Client: Which surface of the high-potential iron-sulfur protein from Pseudomonadota does this nanobody cover?

Target: MVSRRNFVKLAAVSASVPLLGQVSLSASAAEKVPADDPAALSLKYVEVASDATRTDKGGVAGADQICGNCRFYADSDTPDWGGCVLFQNRLVAKGGWCVGWVPAT

Starting nanobody: QVQLQESGGGLVQPGGSLRLSCAASGSTSGLIEIGWYRQAPGKQRELVAAILIYGMLLYADSVKGRFTISRDNAKNTVYLQMNSLKPEDTAVYYCTANDAEENREYWGQGTQVTVSS

Structure prediction before any mutation:
């Protein structure tokens, strides 16, 4: 469906649909996860990994685990911050950590 | 602890379908991710599909539109419906789970899927 009128409504989001791939992949436009975010509290997210107690997981020593080497992390245009799938692609600190951490593979 | 048991693999022709099942048992309340990874010979394991915390679904780009992950909470079972199968889907498929309470990643034994004429 490439109706000019309907296409434009979606494009206030895109001008040309579909929205999901563009919006979901634009981690650099995402906001940082706030400290009081319910998901951040549930996953015990910290912006500095050494503030958390981290135990070995997936063959990686706890002390080596950071968001930057997590499976769910993707670099962004914001230095030292990247999108995390567990937080709906909002930005987490690259040097942070949460209990959802798993090794990148 | 969590135990994962896969089933449903086998040999299928290109264009065919299979449904994989992963029965999870034990203490599953801490799981923040459950899903499927695959490993072809000589390749690294790769994500296929997962159900994440808050009900978010992930799919690898190579399977989007062909594979569907779902869960039956009453049976504590996760399914991977694989349609329009291609030879490049040939791999061992592993059920996996990430447990935030135990801070542990679980892997099943794997089930072979072979797509071949």

Consultant: Mostly loops, with a little helix, where an arginine and a lysine lie among hydrophobic side chains. All structures and outcomes here are computed, so each verdict reflects a predicted interface and not a measured affinity. Numbering is sequential along each chain, without an antibody scheme.

Client: How does Asn103→Gln in the binder's CDR3 fare?

Consultant: It is predicted to be harmless but no better, so the parent sequence, our best so far, stays. Glutamine keeps the hydrogen bond to the target's Thr55 backbone, but trades those to the Thr55 and Lys57 side chains for packing against Thr55 and Trp97.

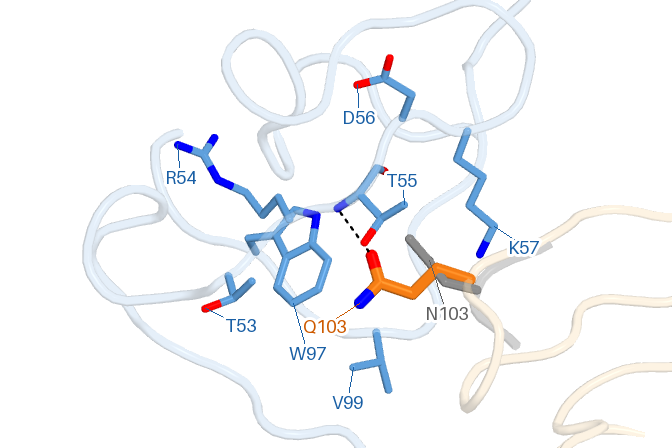
Asn103→Gln, with the old side chain gray, the new one orange, and target residues including Thr55, Lys57 and Trp97 blue. Here and below, any dashes link polar atoms that lie close in one sampled model; only those that persist from model to model count as bonds in the text.

Client: And its neighbor, Glu102→Ser?

Consultant: Predicted binding is stronger, and this candidate becomes the parent sequence. Neither residue touches the target consistently, so contacts don't explain the gain.

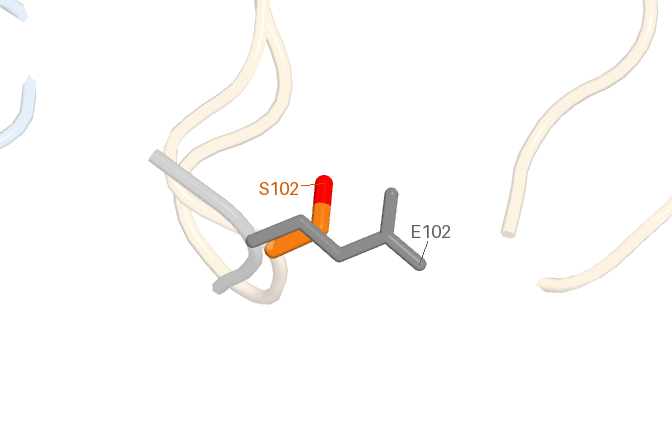
Glu102→Ser, with no target residue near enough to draw.

Client: What about Glu33→Ile in CDR1?

Consultant: That candidate is far less likely to bind, by the model, and cannot be placed reliably. The glutamate forms a salt bridge with target Arg71 and rests against Phe72. Isoleucine has no charge to offer the arginine, which probably matters.

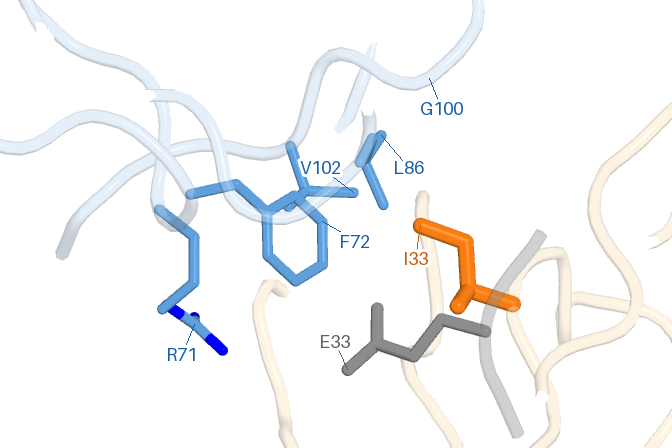
Glu33→Ile beside target Arg71 and Phe72.

Client: Arg104→Pro, in CDR3?

Consultant: Predicted binding is weaker. Arginine only grazes target Lys57, and proline makes no lasting contact. However, binder Ile32 loses target Leu43 and Val99, and binder Asn98 loses its hydrogen bond to Lys57. Proline's rigid backbone may reshape the loop.

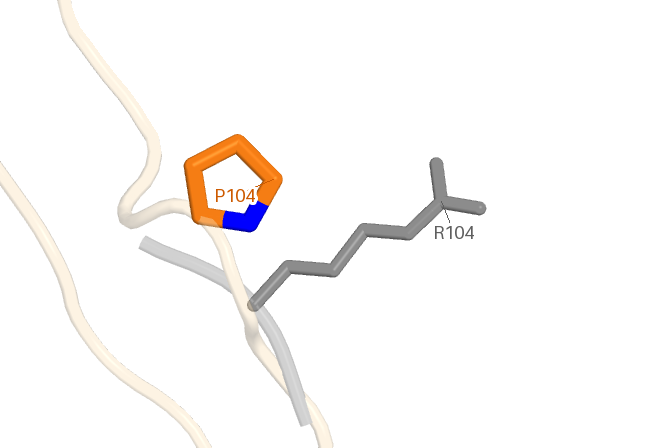
Arg104→Pro, with the old binder overlaid on the new pose and no target residue in range.

Client: What happens with Leu58→Glu/Glu101→Asp, in CDR2 and CDR3?

Consultant: The pair is predicted to be helpful, and both are carried forward. Leu58 has no stable contact in the parent sequence, whereas Glu58 forms a salt bridge with target Arg71. Position 101 has no steady partner either way. Binder Leu47 gains packing with Arg71, and Asn103 with target Val99, while binder Tyr54, Ala100 and Asn103 each lose a contact. The new charge pair is a plausible cause, but neither mutation is tested alone.

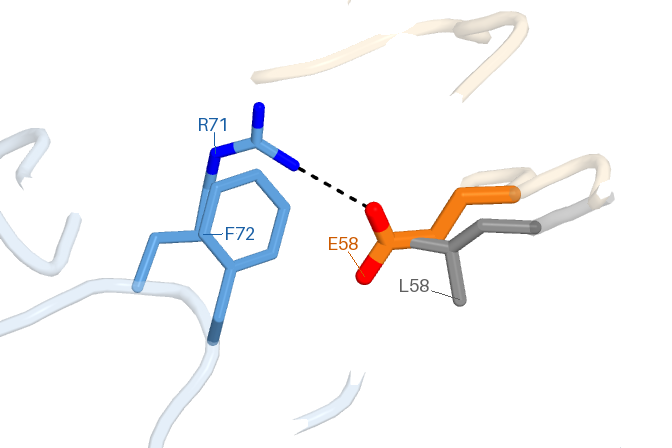
Leu58→Glu beside target Arg71 and Phe72.

Client: And Glu33→Asp/Ile53→Phe, in CDR1 and CDR2?

Consultant: Predicted binding is much weaker. The shorter aspartate loses the salt bridge to target Arg71, and the bulkier Phe53 lies against target Leu43 instead of Leu86. The binder shifts, and its Ile32 leaves target Leu43, Leu86 and Val99. Either mutation could be responsible.

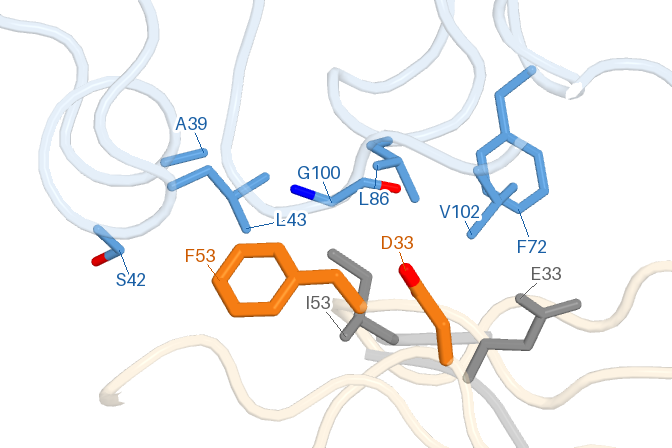
Glu33→Asp/Ile53→Phe with target Leu43, Leu86 and Gly100.

Client: What does Asn103→Ser do?

Consultant: It is predicted to be harmful. The asparagine now sits against target Trp97 and Val99, which serine only brushes, probably because it is too short.

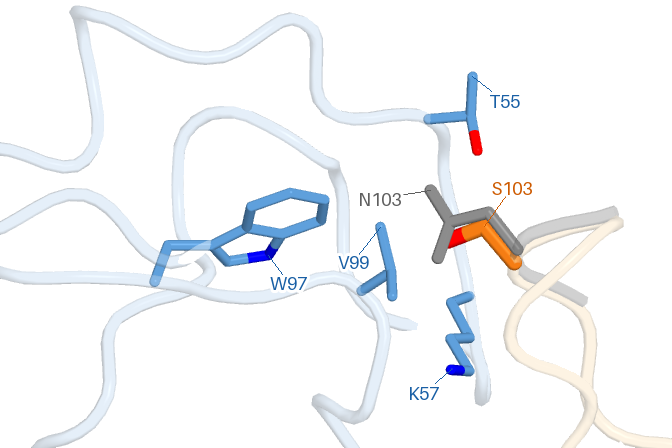
Asn103→Ser with target Thr55, Lys57, Trp97 and Val99.

Client: And Asn103→Phe?

Consultant: By the model, this candidate is less likely to bind. The ring keeps target Trp97 and Val99 and adds Lys57, Gln65 and Trp101. Meanwhile, binder Ile32 exchanges target Leu43, Leu86 and Val99 for Gly100. Fitting the ring seems to cost hydrophobic packing elsewhere.

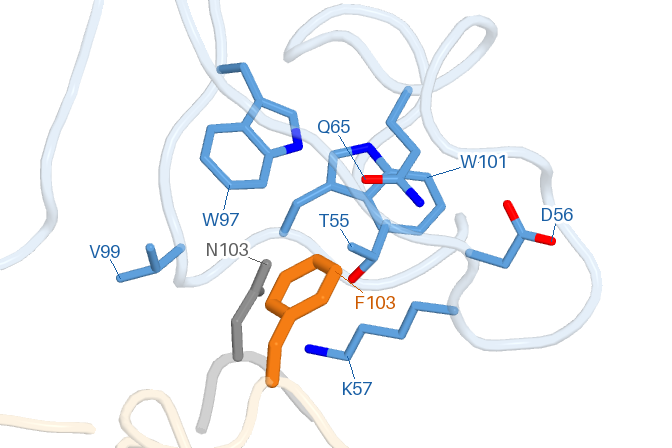
Asn103→Phe among target Lys57, Gln65, Trp97, Val99 and Trp101.

Client: Ala100→Ser, also in CDR3?

Consultant: Predicted binding is essentially unchanged, and the parent sequence keeps alanine. Both small side chains just skim target Leu43 and Val99, so the hydroxyl appears to add little.

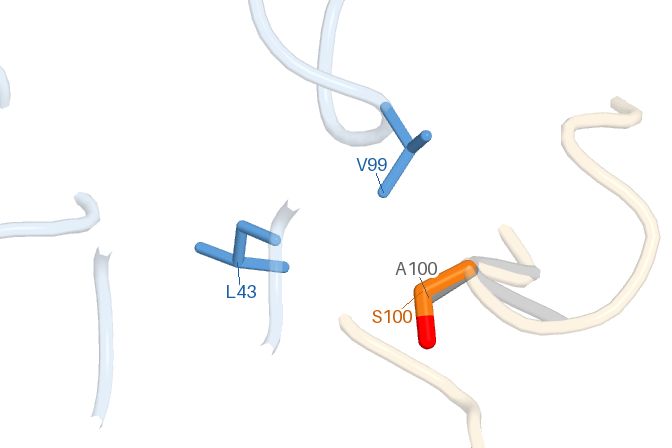
Ala100→Ser near target Leu43 and Val99.

Client: How about Leu52→Tyr/Asn98→Asp, in CDR2 and CDR3?

Consultant: Together they are predicted to be very harmful, leaving no dependable binding arrangement. Leu52 rests on target Phe72, while Asn98 hydrogen-bonds to target Lys57 and the Gly100 backbone and touches Val102. Tyrosine may crowd its site, and aspartate lacks the amide's hydrogen-bond donor, but their effects cannot be separated.

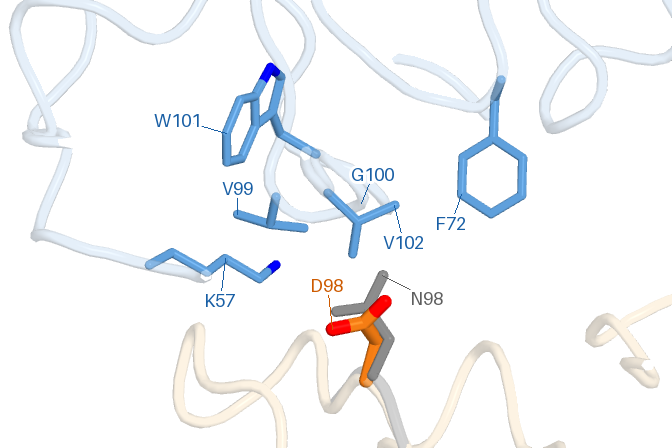
Asn98→Asp, overlaid on the earlier design's pose, with target Lys57, Gly100 and Val102.

Client: Tyr54→Val, in CDR2?

Consultant: Binding becomes far less likely, by the model, which finds no convincing placement. The tyrosine has only glancing contact with target Ala39, Leu86 and Gln88, which doesn't account for so large a loss.

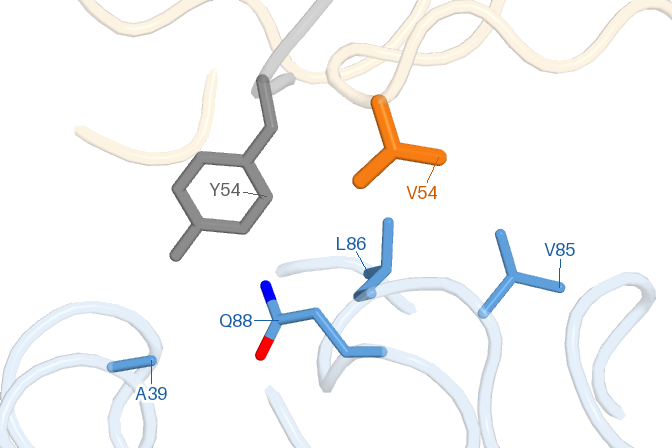
Tyr54→Val near target Ala39, Val85, Leu86 and Gln88.

Client: What about Glu105→Leu in CDR3?

Consultant: Predicted binding is stronger, and the mutation joins the parent sequence. Glu105 pairs with target Arg71 in the starting design, but by now only leans against Lys57. Leucine keeps that contact and adds target Val102. It likely suits the valine and the lysine's hydrocarbon stem.

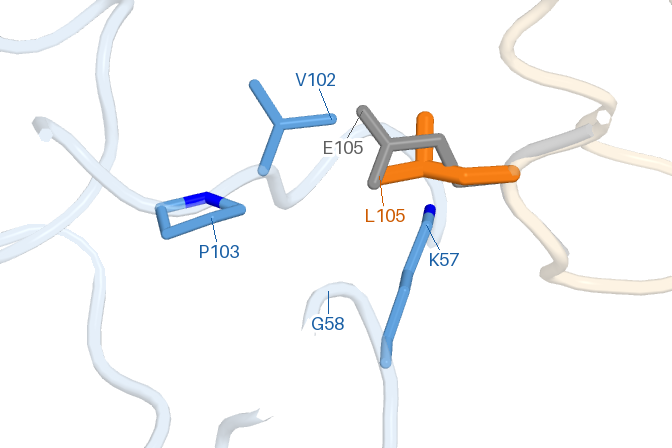
Glu105→Leu beside target Lys57 and Val102.

Client: And Asn98→Val/Ala100→Lys, in the same loop?

Consultant: The pair is predicted to be harmful. Valine's side chain cannot make the hydrogen bonds to target Lys57 and Gly100, and the new lysine scarcely reaches target Ser42 and Val99. Binder Ile32 also loses target Leu86, and Leu105 loses target Val102. The missing hydrogen bonds may contribute, though neither mutation is isolated.

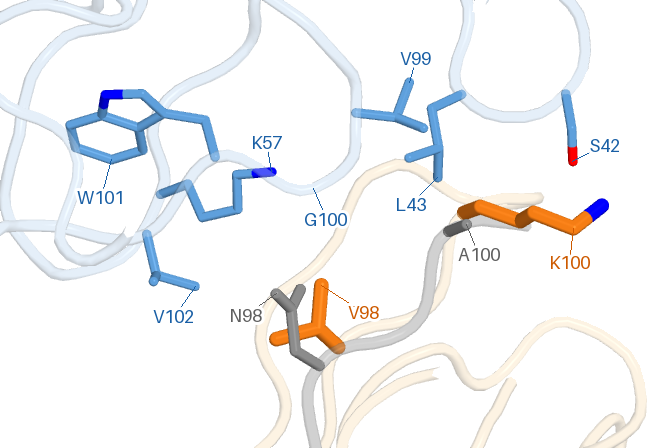
Asn98→Val/Ala100→Lys with target Ser42, Lys57, Val99, Gly100 and Val102.

Client: How does Ala50→Asp/Asn98→Thr, in CDR2 and CDR3, fare?

Consultant: Predicted binding is much weaker, with no trustworthy complex. Ala50 only grazes target Arg71. An aspartate there might be crowded or repelled by the binder's acids already around that arginine, and threonine may not reproduce Asn98's hydrogen bonds.

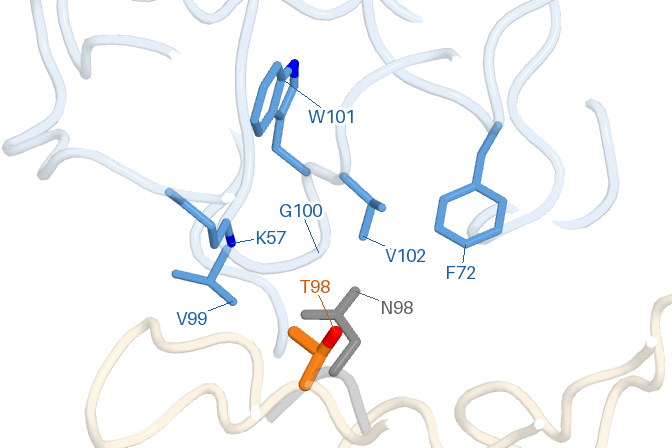
Asn98→Thr with target Lys57, Gly100 and Val102.

Client: Asn98→Val/Arg104→Gln, both in CDR3?

Consultant: This candidate is far less likely to bind, by the model. Position 98 again loses its hydrogen bonds, and binder Ile32 and Leu105 lose the same packing as before. Gln104 merely skirts target Thr55, Asp56 and Lys57. The drop exceeds that of the other Val98 candidate, so the accompanying mutation seems to matter, though contacts don't show how.

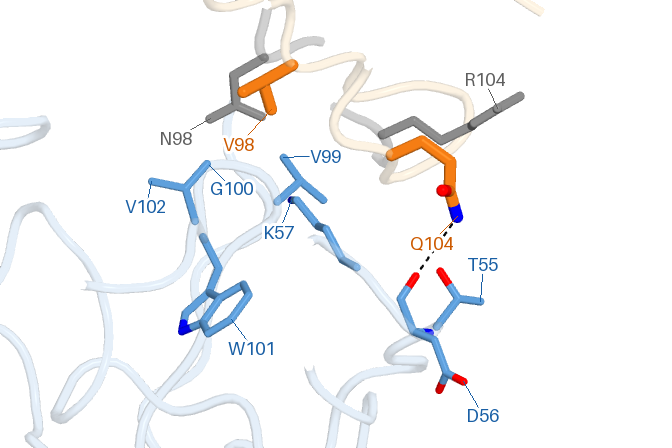
Asn98→Val/Arg104→Gln with target Thr55, Asp56, Lys57, Gly100 and Val102.

Client: And Ile32→Arg in CDR1?

Consultant: It is predicted to be very harmful, and the binder's position becomes uncertain. Isoleucine nestles against target Leu43 and Leu86, a hydrophobic patch that presumably cannot accommodate a long, charged side chain.

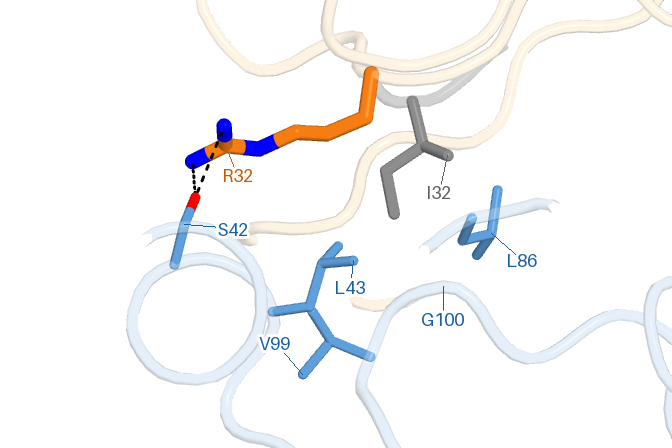
Ile32→Arg near target Leu43, Leu86 and Val99.

Client: Which design is best overall?

Consultant: The one carrying Leu58→Glu/Glu101→Asp/Glu102→Ser/Glu105→Leu. Its predicted binding is much stronger than the starting design's, and its interface is modelled with confidence.

Final nanobody: QVQLQESGGGLVQPGGSLRLSCAASGSTSGLIEIGWYRQAPGKQRELVAAILIYGMLEYADSVKGRFTISRDNAKNTVYLQMNSLKPEDTAVYYCTANDADSNRLYWGQGTQVTVSS

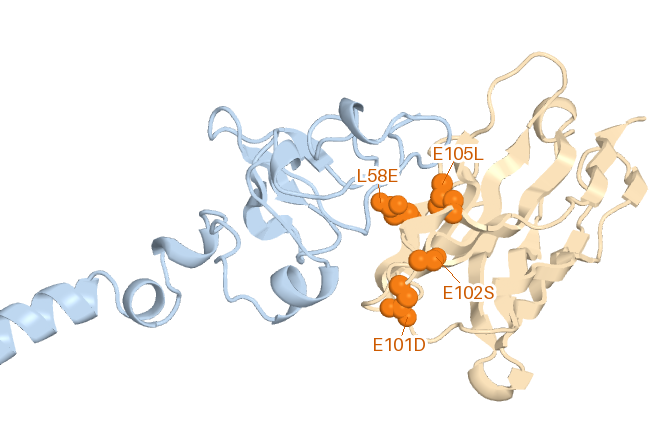
The final complex, with the target pale blue, the binder pale orange, and side chains that differ from the start as orange spheres.

Client: So what does this target want from a binder?

Consultant: The predictions favor glutamates at binder positions 33 and 58 around target Arg71, supported by a hydrogen bond from binder Tyr37 and packing from Leu47. They favor hydrophobic side chains on the nonpolar patches: binder Ile32 on target Leu43 and Leu86, Leu52 on Phe72 and Val85, Met56 on Val85, and Leu105 on Lys57 and Val102. In CDR3, Asn98 hydrogen-bonds to target Lys57 and the Gly100 backbone. Every candidate replacing it fares worse, although each carries a second mutation. Binder position 103 does best with an amide, against target Trp97 and Val99.

In the binder, the predictions argue against arginine at 32, giving up glutamate at 33, serine or phenylalanine at 103, proline at 104 and valine at 54. Those last two show that a residue with little target contact is not necessarily free to change.